The target is a Rieske domain-containing protein from Flavobacteriales.

Target sequence: MLLLRISDTEIRAFSNVCPHAGANDQWSHSNSKFTCGNHNRSFNDDCSGSGLKLICYTTMIEGNTLTVNR

Starting nanobody, numbered sequentially along the chain: QVQLQESGGGLVQAGGSLRLSCAASGGTSSDYNMAWFRQAPGKAREFAAGIYWFVDFTDYEDSVKGRFTISRDNAKNTMYLQMNSLKPEDTAVYYCAAIPKNYFVIVGPGGGYAYWGKGTQVTVSS

In silico complex, binder last:
């Protein structure tokens, strides 16, 4: 699972399974994109775009606890 | 540069419990995302449990969910792994690992942990 902190009140959560080839352990992040190192494919960090996209999960912050719904 | 030292390993009968400790020095443990990994003989090292941001976000490998609990005591600069209902397949060298907090994290395997302990042996007998 990938977690991205946008602010104190917003965290985005994503599957770590690469939409292109299924690699799950080669991720990096820059310029508002996650990049999978297997084939150097990049995906938007806001679940936008056409074609292949990251699987996004809903999140909820209650007090000091983050819940991720798959 | 943070240094990590595991302790609390040993021999225990199946169904028993152990508590592992990971003491941090040369850095503050609350500045890091931290995890436990384990390596059984002849197997690759695998993720077991992680504690990330906000102290209340934890993640577990499926085979240990409900049996293992990761926690952190910032006053003692120490992370813990409480292991209950131990099985022979839990036999492994257990490593603690750390990476500085960042605006994003890879939870589970592939977290890119930069700092590692030397490991503690856990042996679960039938």
């Amino acid at each position: 699972m990938l977690l991205l902190r946008i602010s104190d009140t917003e965290i985005r959560a994503f599957s770590n399974v690469c939409p292109h080839a299924g690699a799950n352990d080669q991720w990096s992040h820059s310029n508002s994109k996650f990049t999978c190192g297997n084939h150097n494919r990049s995906f938007n960090d806001d679940c936008s775009g056409s074609g292949l996209k990251l699987i996004c999960y809903t999140t909820m912050i209650e007090g000091n606890t983050l819940t991720v719904n798959r | 540069q943070v240094q990590l030292q595991e302790s609390g390993g040993g021999l225990v009968q199946a169904g028993g419990s152990l508590r592992l400790s990971c003491a941090a020095s040369g850095g503050t443990s609350s500045d890091y995302n931290m995890a436990w990994f384990r390596q059984a003989p002849g197997k690759a090292r695998e993720f077991a449990a992680g504690i990330y941001w906000f102290v209340d976000f934890t993640d577990y490998e499926d085979s240990v969910k409900g049996r293992f609990t990761i926690s952190r005591d910032n006053a003692k600069n120490t992370m813990y792994l409480q292991m209950n209902s131990l099985k022979p397949e839990d036999t492994a060298v257990y490593y603690c690992a750390a990476i500085p907090k960042n605006y994003f994290v890879i939870v589970g395997p592939g977290g890119g942990y930069a700092y590692w302990g030397k490991g503690t042996q856990v042996t679960v007998s039938s």

All structures and binding effects here are computed, and would take experiments to confirm.

## Step 1: I106Y

Problem: Ile106, in the binder's CDR3 loop, rests against the target's Leu2 and Trp27. What does I106Y do?

Solution: Predicted binding is weaker, so the starting design remains the template, the best design so far and the base for the next substitution. The variant cannot be placed reliably on the target. The tyrosine ring may be too bulky here, but there are no dependable contacts to check.

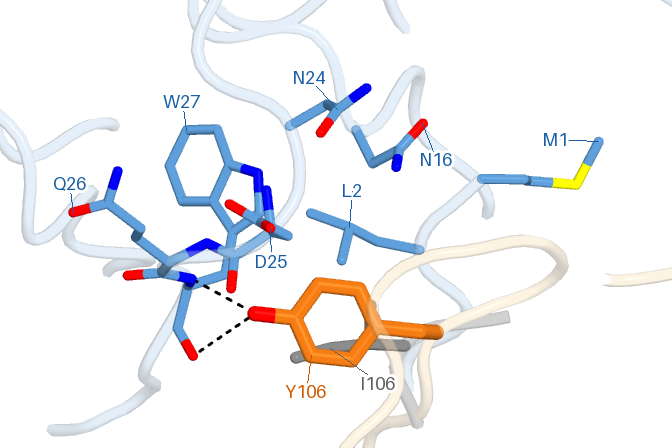
I106Y near the target's Leu2 and Trp27, with the old side chain gray, the new one orange and target residues blue. Throughout, dashed lines are the polar contacts of just the one model drawn; the text counts only contacts that most of the models share.

## Step 2: D56T/Y103N

Problem: Asp56 in CDR2 touches the target's Asn64 and Thr65. Tyr103 in CDR3 contacts its Leu4, hydrogen-bonds to His29 and pairs backbones with Arg5. How does D56T/Y103N fare?

Solution: Predicted affinity increases, and this becomes the template. Thr56 forms backbone hydrogen bonds with the target's Asn64 and Leu66, while Asn103 keeps the Arg5 pairing and lies against that residue. Threonine favors extended backbones, which may help CDR2 align with the target, though neither substitution can be credited alone.

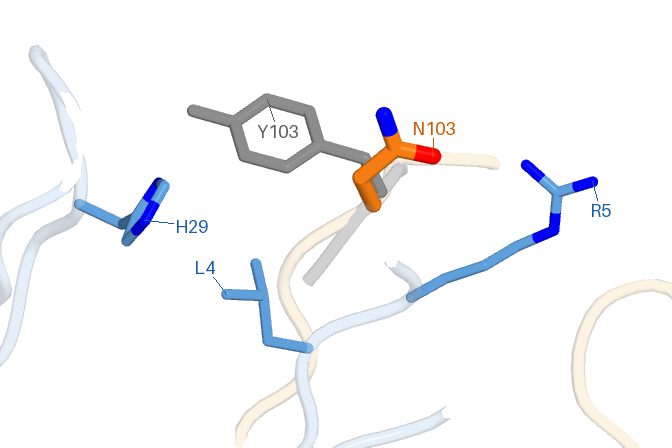
Y103N beside the target's Leu4, Arg5 and His29.

## Step 3: N103Q/F104I

Problem: Next to Asn103 and its Arg5 contact, the binder's Phe104 nestles among the target's Leu2, Trp27, Ser28, His29 and Phe34. What follows from N103Q/F104I?

Solution: The pair badly underperforms in silico and is dropped. No trustworthy binding arrangement emerges. Losing a well-surrounded aromatic ring is a plausible cause, but the longer amide at 103 could also contribute.

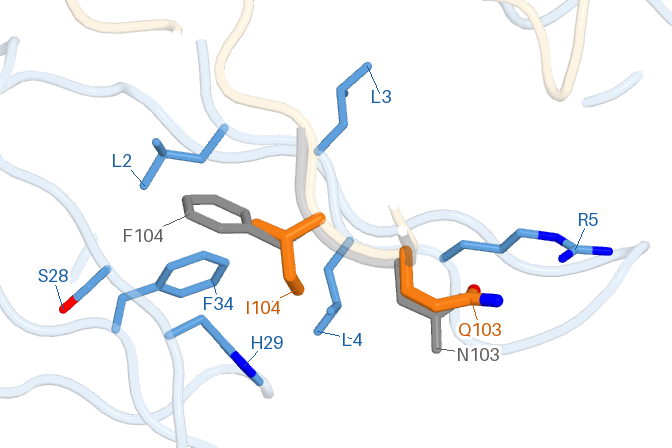
N103Q/F104I with the target's Leu2, Leu4, Arg5, Ser28, His29 and Phe34.

## Step 4: I106N/V107T

Problem: Ile106 now touches only the target's Leu2. Its CDR3 neighbor Val107 pairs backbones with Met1 and leans on Met1 and Leu3. What happens with the more polar I106N/V107T?

Solution: The change is predicted to stabilize the complex, and both substitutions join the template. Asn106 still touches Leu2 and adds hydrogen bonds to the target's Asn16 and the Asn24 backbone. Thr107 keeps the pairing and the Leu3 contact, and its hydroxyl bonds to the Met1 backbone. These similarly sized side chains probably satisfy polar groups that hydrocarbons could not.

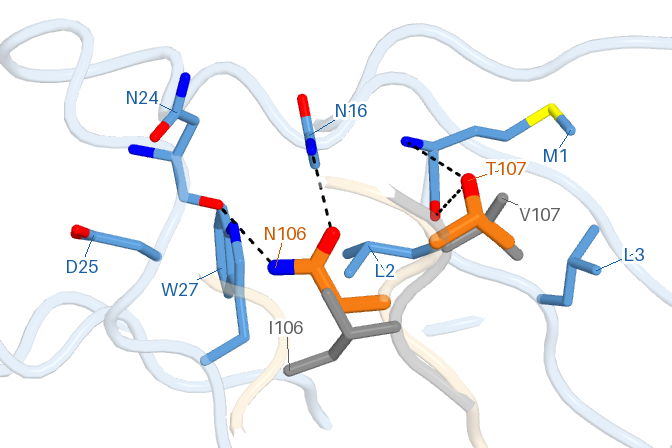
I106N/V107T among the target's Met1, Leu2, Leu3, Asn16 and Asn24.

## Step 5: S29L

Problem: Ser29, in the binder's CDR1, has no consistent contact with the target. Does S29L matter?

Solution: Predicted binding is stronger, and Leu29 is carried forward. It makes no consistent contact either, but in CDR2, Trp53 now reaches the target's Leu4, and Phe54 reaches Asp8 and Ile61. The effect looks indirect, perhaps through the way the loops settle against each other.

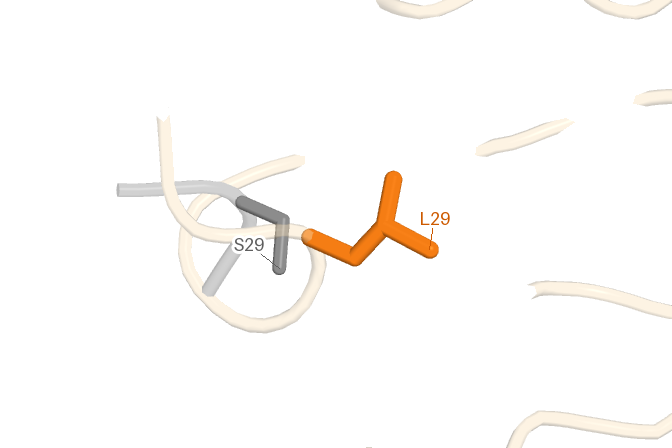
S29L, with no target residue near enough to draw.

## Step 6: F54D/V105I

Problem: Phe54 in CDR2 covers the target's Arg5, Asp8, Ile11 and Ile61. Val105 in CDR3 meets Leu3 through both backbone and side chain. How does F54D/V105I compare?

Solution: It is expected to reduce affinity, so the template stands. Ile105 reproduces valine's contacts, whereas Asp54 only grazes the target's Asn64, and the binder's Val55 loses Ile61. Suspicion falls on the aspartate, a short, charged replacement at a partly hydrophobic patch that already holds Asp8.

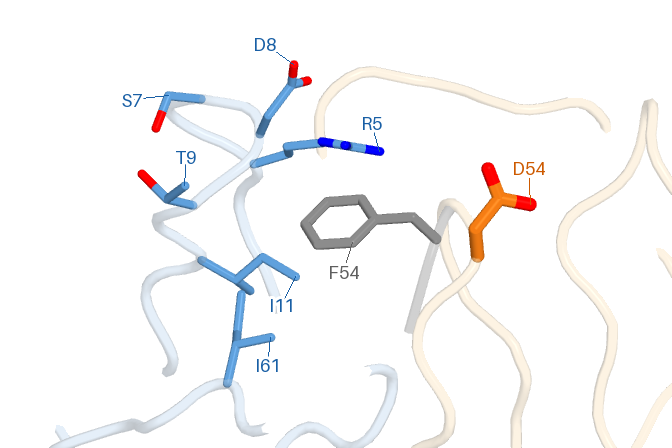
F54D with the target's Arg5, Asp8, Ile11 and Ile61.

## Step 7: N103Y/N106I

Problem: In the template, Asn103 hydrogen-bonds to the target's Arg5 and His29, and Asn106 to its Asn16 and Asn24. What does restoring the starting residues with N103Y/N106I do?

Solution: Predicted affinity decreases sharply, and the asparagines stay. Tyr103 regains its extensive Leu4 and His29 contacts, but Ile106 trades its hydrogen bonds for contact with Trp27, and CDR2 loses touch with the target's Asp8 and Ile61. At least one asparagine appears to matter, and a side chain with more contacts is no guarantee of a better design.

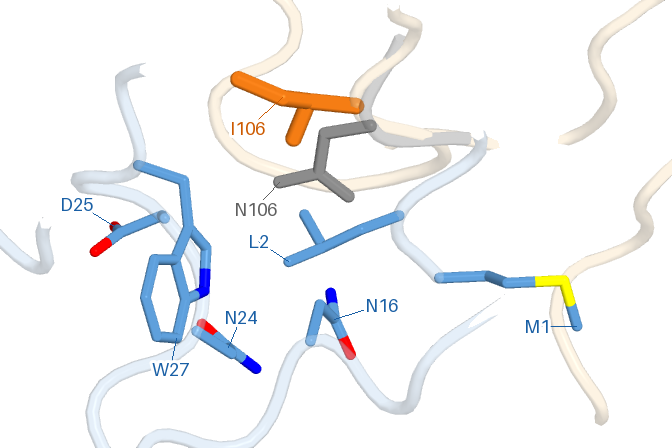
N106I near the target's Leu2, Asn16, Asn24 and Trp27.

## Step 8: F54I

Problem: The binder's Phe54 spreads its ring over the target's Arg5, Asp8, Ile11 and Ile61. What is the effect of F54I?

Solution: Predicted binding is about the same, and the template is unchanged. Ile54 retains only the Asp8 contact, while the binder's Tyr60 gains a hydrogen bond to the target's Thr67. That may compensate, or the ring may matter less than its contacts suggest.

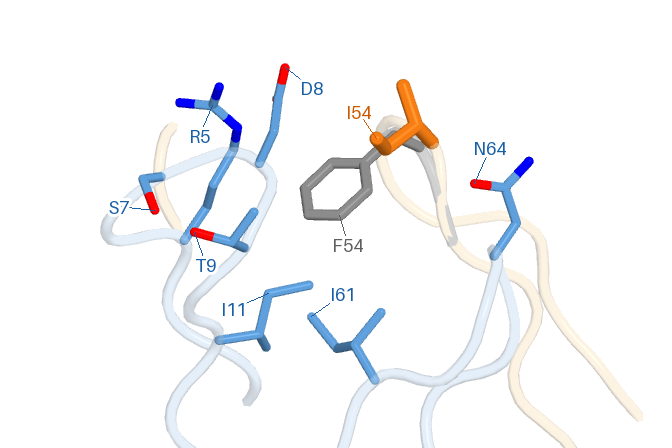
F54I beside the target's Arg5, Asp8, Ile11 and Ile61.

## Step 9: F104S/V105G

Problem: The binder's Phe104 sits in a pocket of target residues Leu2, Leu4, Trp27, Ser28, His29 and Phe34, with Val105 alongside on Leu3. What comes of F104S/V105G?

Solution: This is predicted to destabilize the complex greatly and is discarded. Ser104 touches only His29, and Gly105 keeps just the backbone bond to Leu3. The binder shifts, and its Trp53 loses the target's Leu3, Leu4 and Ile11. Stripping out both hydrophobic side chains probably removes an anchor for the whole interface.

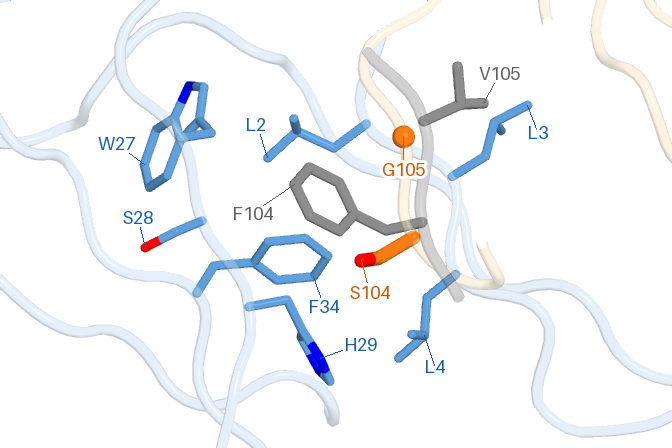
F104S/V105G with the target's Leu2, Leu3, Leu4, Trp27, His29 and Phe34.

## Step 10: T56P/F57N

Problem: In CDR2, Thr56 pairs backbones with the target's Asn64 and Leu66 and also bonds to the Asn64 backbone through its hydroxyl. Phe57 lies on Met1, Leu66 and Val68. How does T56P/F57N perform?

Solution: Predicted binding is much weaker, and neither substitution is kept. Pro56 touches the target's Leu3 and Leu66, but the hydrogen bonds vanish, consistent with proline having no backbone NH or hydroxyl. Asn57 leaves the hydrophobic patch and merely brushes Asn64. Either loss could be responsible.

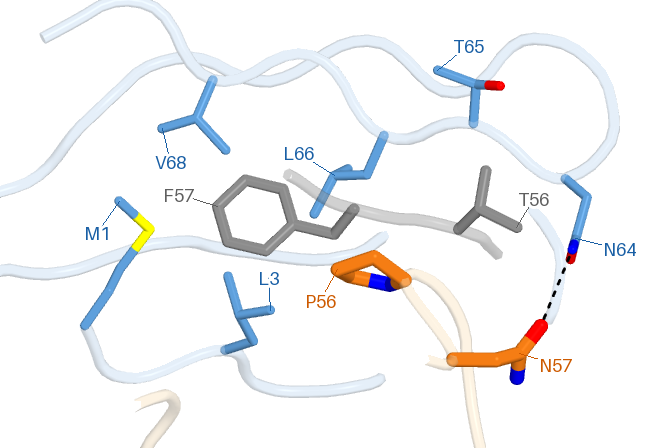
T56P/F57N near the target's Met1, Leu3, Asn64, Leu66 and Val68.

## Step 11: T56H/F57H

Problem: The binder's Thr56 bonds to the target's Asn64 and Leu66, and Phe57 covers Met1, Leu66 and Val68. What about a polar ring at each, T56H/F57H?

Solution: Predicted affinity drops steeply, leaving the template in place. His56 pairs with Asn64 but not Leu66, and His57 only skims Met1 and Leu3. The binder's Tyr52 and Trp53 also lose Leu3. Histidine may be too bulky at 56, too polar at 57, or both.

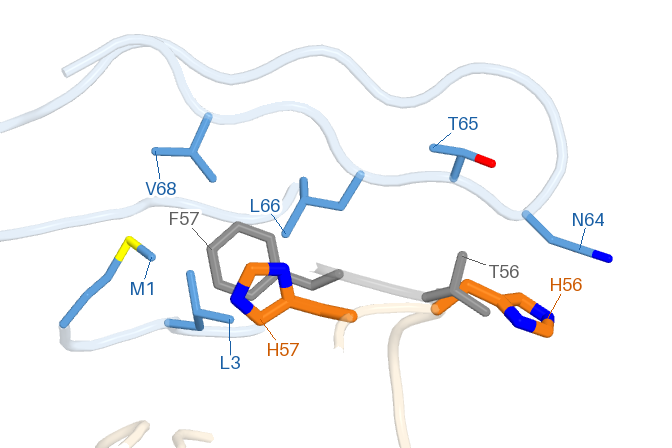
T56H/F57H with the target's Met1, Leu3, Asn64, Leu66 and Val68.

## Step 12: T56V/D59E

Problem: Near Thr56 and its bonds to the target's Asn64 and Leu66, CDR2's Asp59 forms a salt bridge with the target's Arg70. What does the conservative pair T56V/D59E do?

Solution: It is expected to reduce affinity substantially and is set aside. Val56 preserves the backbone pairing but has no hydroxyl to bond with Asn64. Glu59 keeps the charge yet loses the salt bridge. This step cannot separate the two losses.

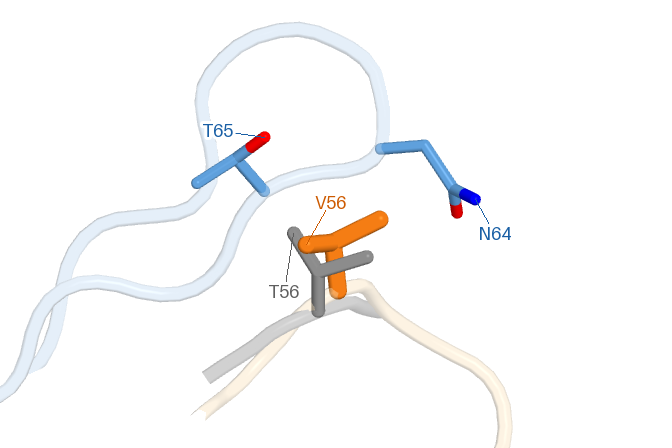
T56V beside the target's Asn64 and Thr65.

## Step 13: F54Y/F57L

Problem: The binder's Phe54 contacts the target's Arg5, Asp8, Ile11 and Ile61, while Phe57 contacts Met1, Leu66 and Val68. Where does F54Y/F57L land?

Solution: It roughly matches the template in silico and is not adopted. Tyr54 keeps the ring's contacts and adds hydrogen bonds to the target backbone at Ser7, Asp8 and Thr9. Leu57 touches Leu3, Leu66 and Val68 only lightly. A gain may be offsetting a loss, or both substitutions may be neutral.

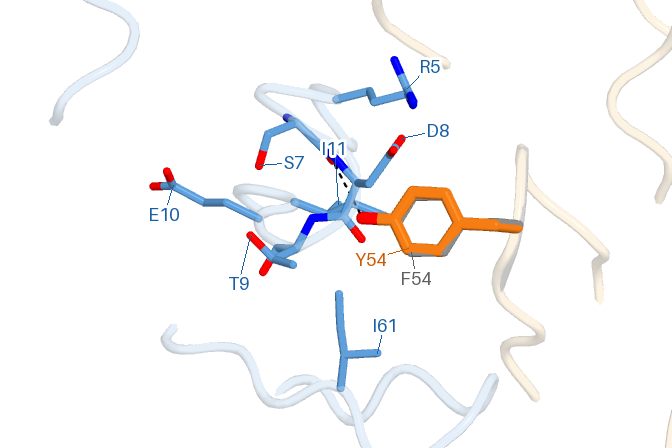
F54Y with the target's Arg5, Ser7, Asp8, Thr9, Ile11 and Ile61.

## Step 14: F104I/T107V

Problem: In CDR3, Phe104 occupies the pocket around the target's Trp27 and Phe34, and Thr107's hydroxyl bonds to its Met1 backbone. What results from F104I/T107V?

Solution: The variant falls far behind in silico, so the template holds. Ile104 reaches Leu4, His29 and Phe34 but not Leu2, Trp27 or Ser28, and Val107 lacks the hydroxyl bond. Together with steps 3 and 9, this suggests the pocket favors a broad ring, although Phe104 is never replaced alone.

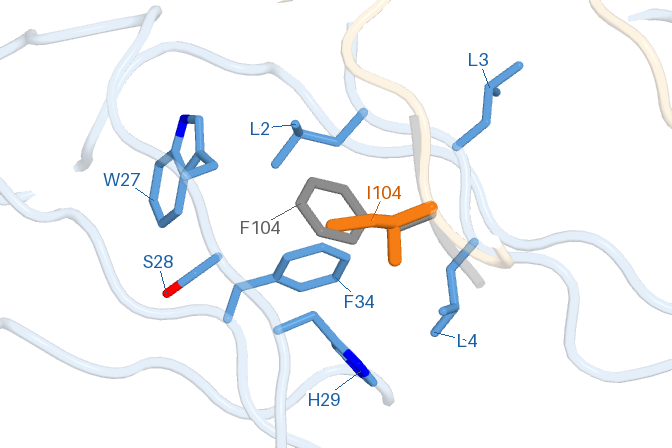
F104I among the target's Leu2, Leu4, Trp27, Ser28, His29 and Phe34.

## Step 15: D59G

Problem: The binder's Asp59 pairs its charge with the target's Arg70. What happens when D59G removes the side chain?

Solution: Predicted affinity is essentially unchanged, and the template keeps Asp59. Gly59 makes no lasting target contact, so the salt bridge seems dispensable. That points toward T56V as the problem in step 12, though glutamate could carry a penalty of its own.

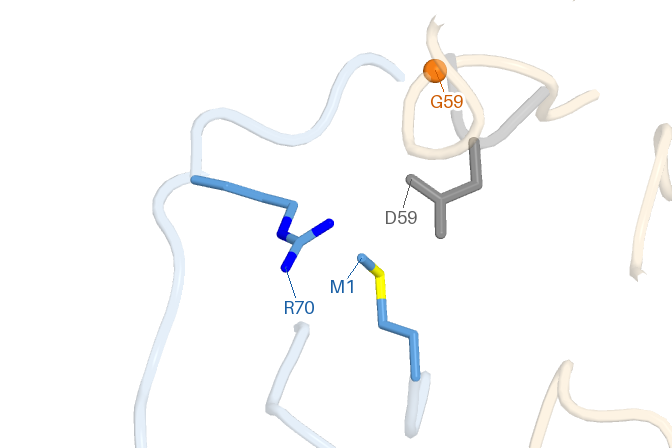
D59G near the target's Met1 and Arg70.

## Step 16: V55S/G110V

Problem: Val55 in CDR2 tucks against the target's Ile11, Ile61, Asn64 and Leu66. Gly110 in CDR3 just grazes its Asp25. How does V55S/G110V fare?

Solution: The pair is predicted to destabilize the complex markedly and is not retained. Neither new residue holds a target contact. The binder's Pro109 moves against the target's Asn24 and Asp25, while Trp53 and Phe54 lose contacts. Serine probably suits the hydrophobic patch poorly, and valine may distort CDR3.

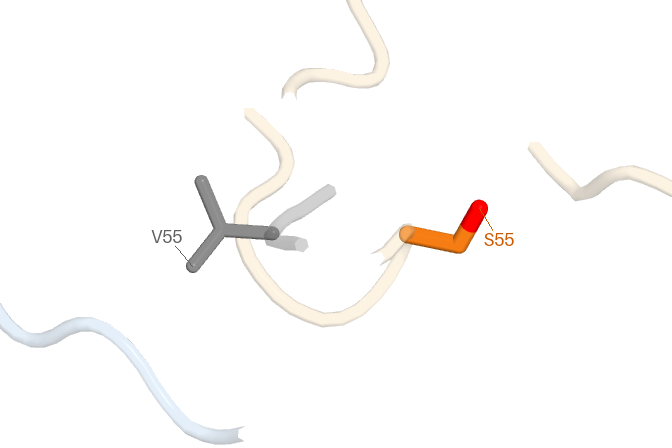
V55S, with the old binder overlaid on the new pose and no target residue near enough to draw.

## Step 17: G110W

Problem: The binder's Gly110 has only a glancing contact with the target's Asp25. What does G110W do by itself?

Solution: Predicted binding is far weaker, and glycine stays. Trp110 finds no stable partner, the binder's Pro109 again meets Asp25, and CDR2 loses the target's Asp8 and Ile61. The loop may need glycine's small size or backbone freedom, which would also fit step 16.

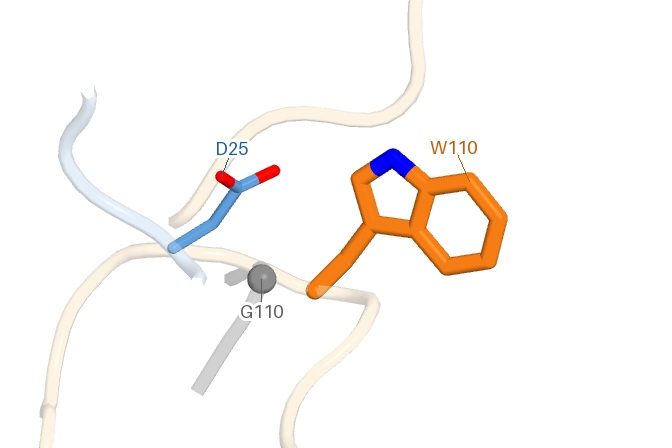
G110W beside the target's Asp25.

## What the predictions favor

The best design is the template from step 5, carrying S29L/D56T/Y103N/I106N/V107T. Its predicted binding is far stronger than that of the starting design, and its interface is modelled with confidence.

Final sequence: QVQLQESGGGLVQAGGSLRLSCAASGGTLSDYNMAWFRQAPGKAREFAAGIYWFVTFTDYEDSVKGRFTISRDNAKNTMYLQMNSLKPEDTAVYYCAAIPKNNFVNTGPGGGYAYWGKGTQVTVSS

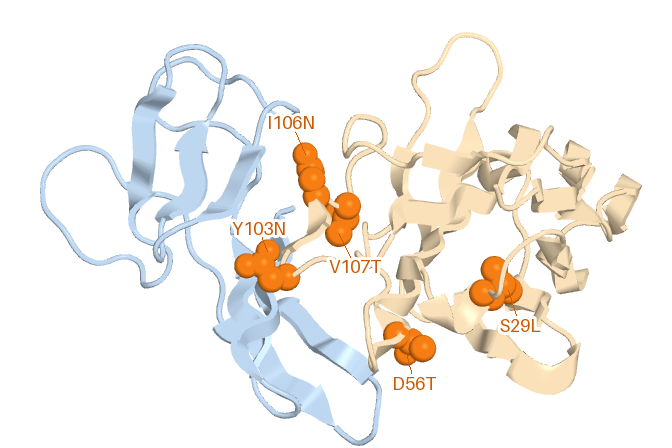
The final complex, with the target pale blue, the binder pale orange and side chains that differ from the start shown as orange spheres.

The predictions favor a binder that pairs backbones with the target in two places: binder residues 103, 105 and 107 with Arg5, Leu3 and Met1, and residue 56 with Asn64 and Leu66. Compact polar side chains suit these stretches, namely threonine at 56 and 107 and asparagine at 103 and 106, though each entered as part of a pair.

Hydrophobic groups carry the rest. The binder's Phe104 fills the pocket by the target's Trp27 and Phe34, Trp53 and Val105 cover Leu3, and Val55 and Phe57 flank Leu66. Binder position 54 accepts phenylalanine, isoleucine or apparently tyrosine, the Asp59 salt bridge looks optional, and Leu29 seems to help indirectly.

The models argue against tyrosine at binder position 106 and bulk in place of Gly110. Less directly, they also discourage shrinking Phe104, losing the hydroxyl or backbone pairing at 56, aspartate at 54, and polar replacements at 55 or 57.